# Fitting a two-helix minibinder to an archaeal histidinol phosphate phosphatase domain

How does a small protein grip a surface that mixes greasy side chains, charges and exposed backbone? It has to cover the nonpolar parts while giving buried polar groups a partner. A 64-residue minibinder faces that problem on an archaeal histidinol phosphate phosphatase domain-containing protein.

Target sequence: MSEDKPRYDFHMHTFYSDGELIPIELIRRAFVHGNRAIAITDHVSFSNVDEIIPAIARDCEQVDGWDITSIPGAEITHVPPSKMDSAVSKARKAGAKIIVVHGESPVEPVTPGTNRKAVENPEVDILAHPGFITADEAEIAKDNGVFIEITCRQGHSLTNGHVRAIASSVGAKMLVNTDAHDCEDISTYSSARKVALGSGMSESEADDVLVKNARELLKRAGY

Starting binder sequence: LWEMIYAMLRRRLKKLADEFDEAVEEYRRSGGSPESFKEVMKILYKIGRVQRNIIYAAYKMENQ

Structure prediction before any mutation:
């Protein structure tokens, strides 16, 4: 049975942007749901990057005695594509260990060209819910080690079937993240696995994406 | 029963993904015309329904 498998979730929000929980509470609730590593990736841009990431990191640093790794990160959001590299650099300098870029989702559009600029930058870890991502963009993601997200977030998840089909067709690596905004959004391994199956993954593909790919990102980020 | 429904839904999702790719290509060729966008969104909502049904079928297989 898959109930004993660890859950890893690299796209979550706190009160520091548009989520409901302070970081330490989010970490605790994720642990209770069977998560063994999470990244806290609040919305950032040039206006808040220097305040938000260190604040999140302070709670991540305080976690002790719980069997969970908590990772300070950021979701680069609504940044003009021409400024993408600068925003990513600033987030990393501010202490982000996992960097997500808010993709071109049809239900919450960002500037066209965002997907492409994100995957062209190997310092980006994850392109989130990338809507109508093209095969060319997914190929670039593969070449640069950028993971493509399958999302649990209602609305953004409408394109999961397309995103999975494109990523799979070129061999780009995927992750399943919640984009959690409150405690009800936090997944278990079992619930995240069902989202992966809903995107069209086979059972073995879902298990590889949920564990193998997640562990690859963890190792690359220094965990 | 649920295993058969699950397999059928996976086949349908694959067909819809192919149809979606064609619709997105037309949307790009048209420069983003409203008519082509409407077609993209129609297929996308069909994909969304099939995805939810796959999730439900997986739940039923687990709990039968």
């Amino acid at each position: 049975m898959s109930e004993d498998k660890p859950r890893y979730d690299f796209h979550m929000h706190t009160f520091y942007s548009d989520g409901e929980l302070i970081p330490i509470e989010l970490i605790r609730r994720a642990f209770v749901h069977g998560n063994r590593a999470i990244a806290i990736t609040d919305h950032v841009s040039f206006s808040n990057v220097d305040e938000i990431i260190p604040a999140i990191a302070r709670d991540c640093e305080q976690v002790d005695g719980w069997d969970i790794t908590s990772i300070p990160g950021a979701e680069i959001t609504h940044v003009p594509p021409s400024k993408m590299d600068s925003a990513v650099s600033k987030a990393r300098k501010a202490g982000a260990k996992i960097i997500v870029v808010h993709g071109e989702s049809p239900v919450e559009p960002v500037t066209p060209g965002t997907n492409r600029k994100a995957v062209e930058n190997p310092e980006v870890d994850i392109l989130a819910h990338p809507g109508f991502i093209t095969a060319d963009e997914a190929e670039i993601a593969k070449d640069n080690g950028v993971f493509i997200e399958i999302t649990c977030r209602q609305g953004h998840s409408l394109t999961n079937g397309h995103v999975r089909a494109i990523a799979s067709s070129v061999g780009a690596k995927m992750l399943v993240n919640t984009d959690a905004h409150d405690c009800e959004d936090i997944s278990t391994y079992s619930s995240a696995r069902k989202v992966a199956l809903g995107s069209g993954m086979s059972e073995s593909e879902a298990d590889d994406v949920l564990v193998k790919n997640a562990r690859e990102l963890l190792k690359r980020a220094g965990y | 029963l649920w295993e058969m429904i699950y397999a059928m839904l996976r086949r349908r999702l694959k067909k819809l993904a192919d149809e979606f790719d064609e619709a997105v290509e037309e949307y790009r060729r048209s420069g983003g015309s409203p008519e082509s966008f409407k077609e993209v969104m129609k297929i996308l909502y069909k994909i969304g329904r099939v995805q939810r049904n796959i999730i439900y079928a997986a739940y039923k297989m687990e709990n039968q």

All structures and binding changes here are computed predictions, with none measured. Each design alters the binder of the running best, which at first is the starting sequence.

## Along the binder's second helix

Binder Gln51 hydrogen-bonds to the backbone of target Ser157 and Gly161 and rests on Gly198. If Q51S were built, would it bind better than the running best? Probably not; it is predicted to fall far short, with no reliable bound arrangement. Serine is likely too short to reach those backbone groups.

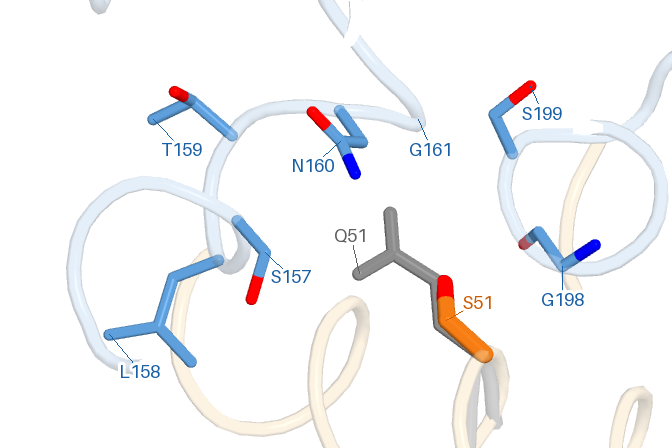
Q51S, laid onto the earlier design's pose near target Ser157, Gly161 and Gly198, with the old side chain gray, the new one orange and target residues blue. In every panel, a dashed line is a polar contact in that particular model; only those that persist from model to model count as bonds in the text.

Binder Tyr59 lies against target Lys194. What is the expected effect of Y59R? Binding is likely much impaired, and the binder's placement becomes uncertain. An aromatic ring can cover lysine's hydrocarbon stem, whereas arginine would bring a like charge beside it.

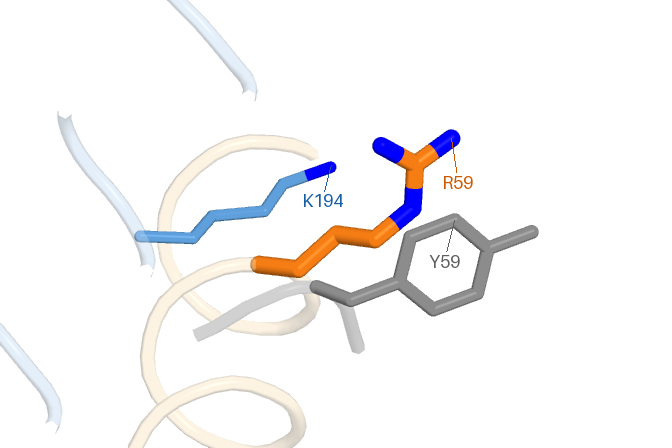
Y59R beside target Lys194.

Binder Met41 only grazes target Phe132. Is M41F bad news for binding? Yes, predicted binding suffers badly, and no convincing complex emerges. A rigid ring may fit these surroundings less easily than flexible methionine, though the contacts do not settle the cause.

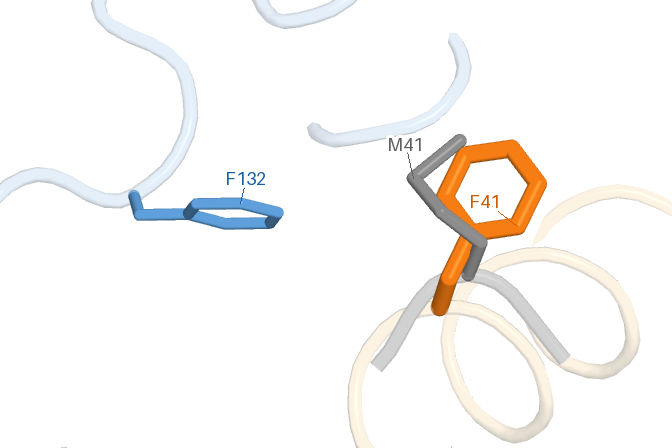
M41F near target Phe132.

## Around the target's Phe132 and His162

Binder Val24 makes no lasting contact with the target. Is V24L expected to increase affinity? Yes, a large increase is expected, and this design becomes the running best. Leu24 packs against target Phe132, probably because its extra length bridges a gap. The gain comes even though binder Asp21 loses its hydrogen bond to target His162.

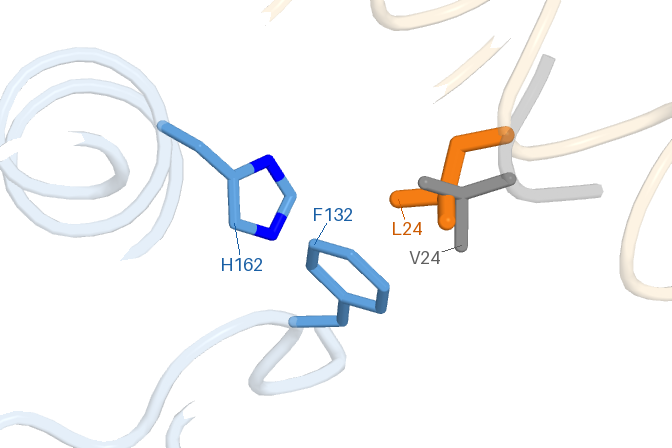
V24L with target Phe132 and His162.

Binder Arg28 hydrogen-bonds to the backbone of target Phe132. Would R28D, if made, outdo the running best? Probably not; predicted binding is far weaker, with no dependable pose. Short, negative aspartate can neither reach as far as arginine nor donate a hydrogen bond to a backbone carbonyl, which likely explains the loss.

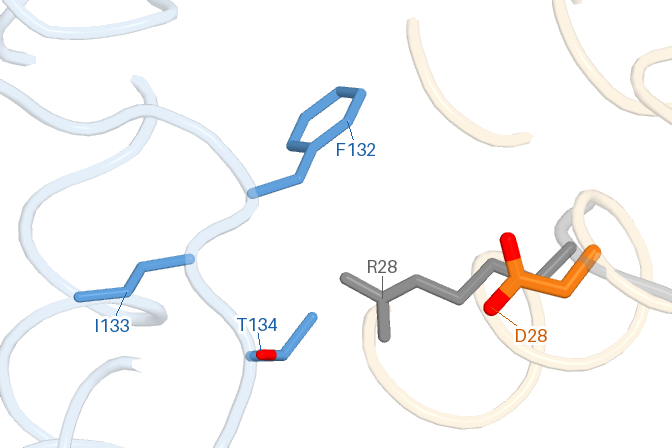
R28D, laid onto the earlier design's pose near target Phe132, Ile133 and Thr134.

Binder Asp21 now just brushes target His162, and binder Met41 brushes target Pro106 and Phe132. What should be expected of D21Q/M41F? Binding is likely improved, and both substitutions are carried forward. Gln21 packs against target Ile166, Phe41 covers target Pro106 and Phe132, and binder Leu13 settles on target Ser199. The added coverage plausibly helps, but neither substitution can take the credit alone. M41F fared poorly in the starting design, so its effect may depend on Leu24, Gln21 or both.

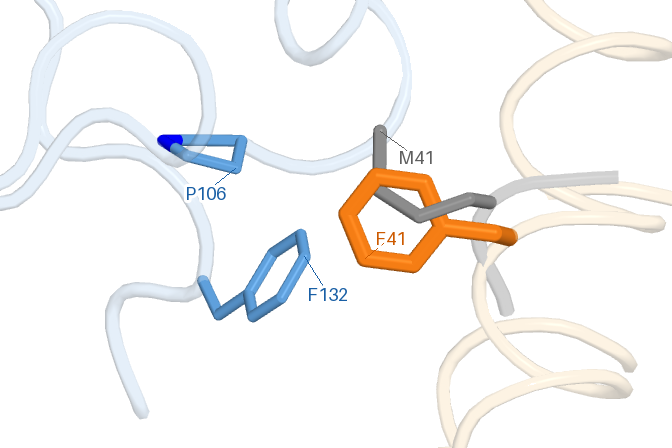
M41F, from D21Q/M41F, beside target Pro106 and Phe132.

Binder Ala17 lightly touches target Gly161 and Ala165. Does A17H spell trouble? Yes, modelled binding weakens. His17 packs against target His162 and Ala165, and binder Gln21 gains a hydrogen bond to His162. However, binder Leu13, Gln21 and Phe41 lose their packing on target Ser199, Ile166 and Phe132, respectively. The larger side chain seems to wedge its neighbors out of place.

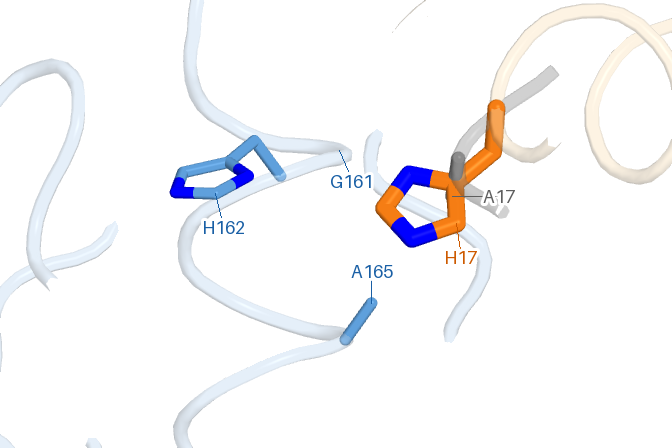
A17H among target Gly161, His162 and Ala165.

## The target's Leu197 to Ser202 stretch

Binder Ile54 sits against target Leu197 and Gly198. Is I54K predicted to raise affinity? No; a large decrease is expected, and the binder finds no well-defined position. Lysine probably puts a charge where nonpolar packing shuts out water.

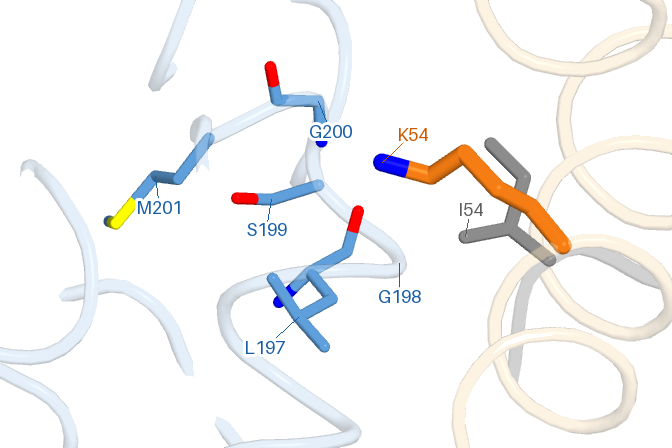
I54K, laid onto the earlier design's pose near target Leu197 and Gly198.

Binder Arg10 hydrogen-bonds to the backbone of target Gly200 and Met201. Assuming R10V were built, would it beat the running best? Probably not; it is predicted to trail far behind, without a credible docked structure. Valine has no side-chain donor, so this loop would presumably lose its polar partner.

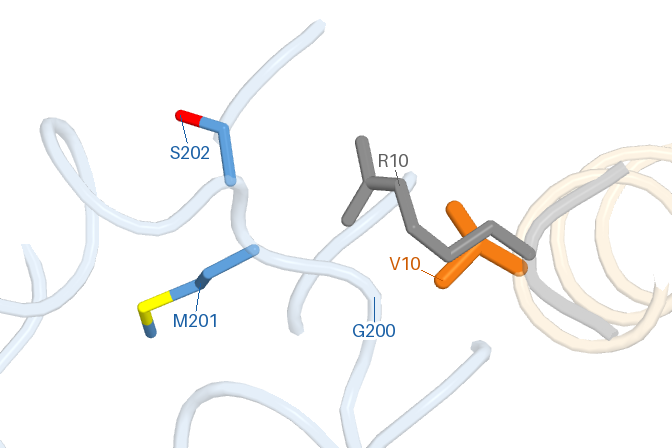
R10V, laid onto the earlier design's pose near target Gly200, Met201 and Ser202.

## Across the interface and its rim

Binder Phe20 packs against target Phe132 and His162. How is F20L expected to compare? Binding is likely improved, making this the running best. Leu20 keeps the His162 contact, but neither it nor binder Phe41 now packs on target Phe132. A smaller side chain may relieve crowding, although the contacts alone do not explain the gain.

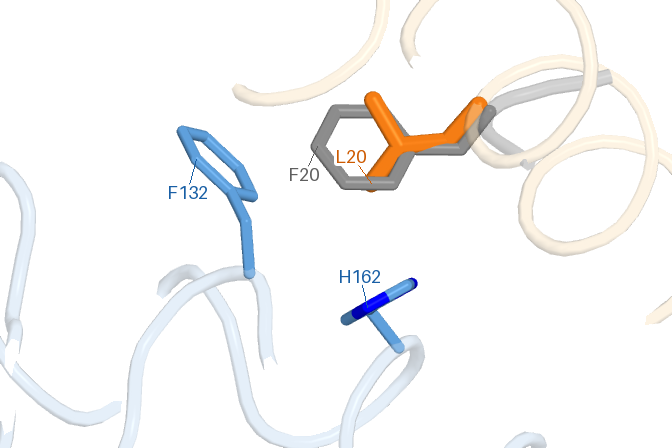
F20L with target Phe132 and His162.

Binder Arg49 has no persistent partner on the target. Is R49E bad for binding? No, predicted binding rises, and the substitution is kept. Glu49 has no steady partner either, so direct contacts offer no explanation. Reversing the charge might ease repulsion within the lysine- and arginine-rich helix.

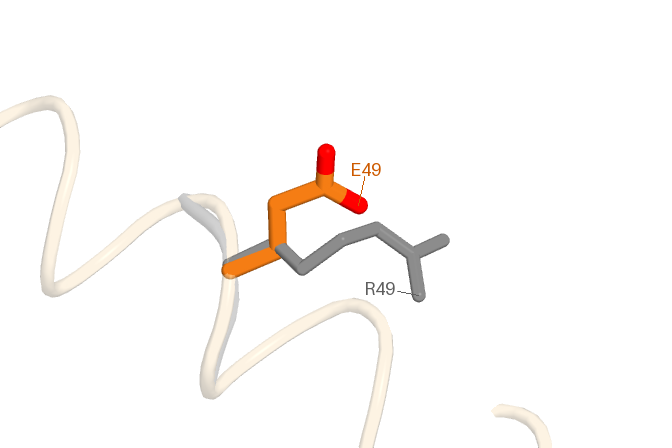
R49E, with no target residue close enough to be drawn.

Binder Leu24 rests on target Phe132. Is L24W expected to strengthen binding? No; a large decrease is expected. Trp24 still meets Phe132, and binder Tyr6 gains packing on target Leu197 and a hydrogen bond to the Met201 backbone. But binder Arg28 loses its bond to the Phe132 backbone, binder Ile55 leaves target Val195, and binder Arg10 approaches the like charge of target Arg164. The bulky ring appears to shift the whole binder.

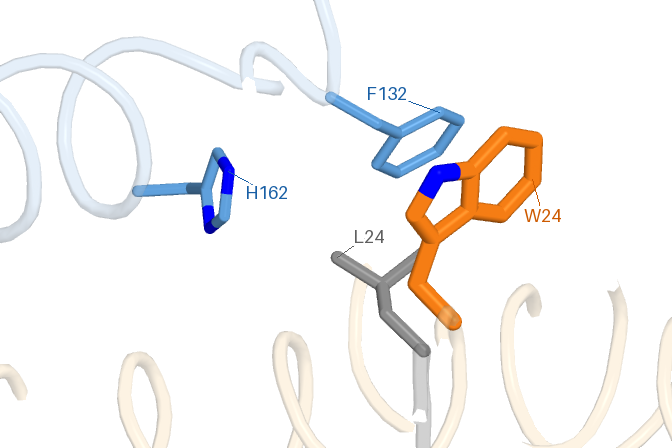
L24W with target Phe132 and His162.

Binder Arg10 now bonds to the backbone of target Gly200, while binder Ile47 skims target Leu158 and Gly161. Would R10I/I47V surpass the running best? Probably not; predicted binding is far weaker, and no trustworthy pose appears. The two effects cannot be separated, though the result of R10V makes the missing arginine a plausible cause.

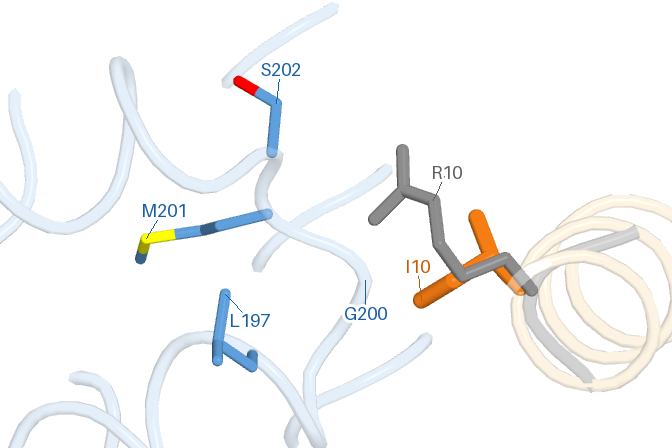
R10I, from R10I/I47V, laid onto the earlier design's pose near target Leu197, Gly200 and Met201.

Binder Glu62 forms a salt bridge with target Lys194, hydrogen-bonds to target Ser190 and lies near the like charge of target Glu3. What outcome is expected for E62D? Binding is likely comparable, so the running best stands. Asp62 keeps the salt bridge but loses both the hydrogen bond and the close approach to Glu3, changes that may offset each other.

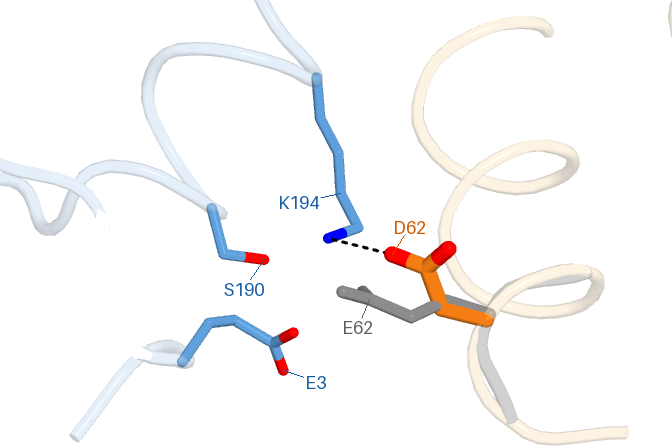
E62D with target Glu3, Ser190 and Lys194.

Binder Leu24 packs against target Phe132. Is L24I unwelcome news? Yes, predicted binding falls. Ile24 still contacts Phe132, so shape is the likely difference: isoleucine, like the original valine, branches next to the backbone, while leucine carries its bulk farther out.

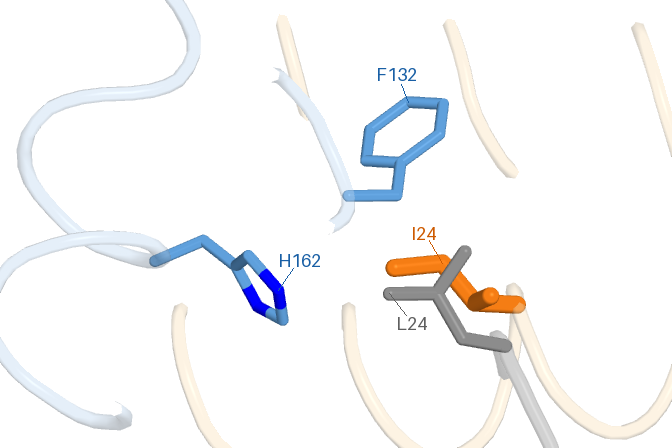
L24I with target Phe132 and His162.

## What this target wants from a binder

The best design overall carries F20L/D21Q/V24L/M41F/R49E. It is predicted to bind far better than the starting design, with a confidently modelled interface.

Final binder sequence: LWEMIYAMLRRRLKKLADELQEALEEYRRSGGSPESFKEVFKILYKIGEVQRNIIYAAYKMENQ

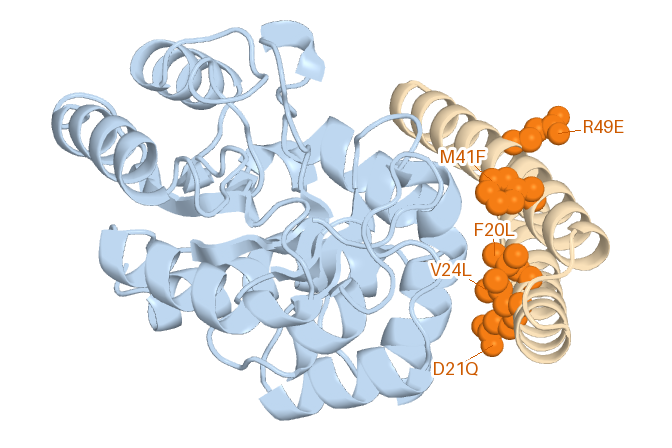
The final complex, with the target pale blue, the binder pale orange and side chains that differ from the start as orange spheres.

The predictions favor long polar side chains that reach the target's backbone: binder Arg10 to Gly200, Arg28 to Phe132, and Gln51 to Ser157 and Gly161. Every design that shortens one of them scores far worse.

They also favor nonpolar packing of the proper size. Leucine is the best residue tried at binder position 24, against target Phe132, and it beats phenylalanine at position 20, against target His162. Binder Val40, Leu44 and Tyr45 cover target Phe132 and Leu158 between them, though they were never varied. Phe41 on target Pro106 and Gln21 on target Ile166 are supported only as a pair, with Leu24 present.

Toward the binder's C-terminus, the predictions favor nonpolar Ile54 on target Leu197 and Gly198, and aromatic Tyr59 on target Lys194. Either acid serves at position 62 opposite that lysine, and glutamate is preferred to arginine at position 49, away from the target. They disfavor positive charge at binder positions 54 and 59, and extra bulk such as His17 or Trp24, which adds contacts in one place while undoing them elsewhere.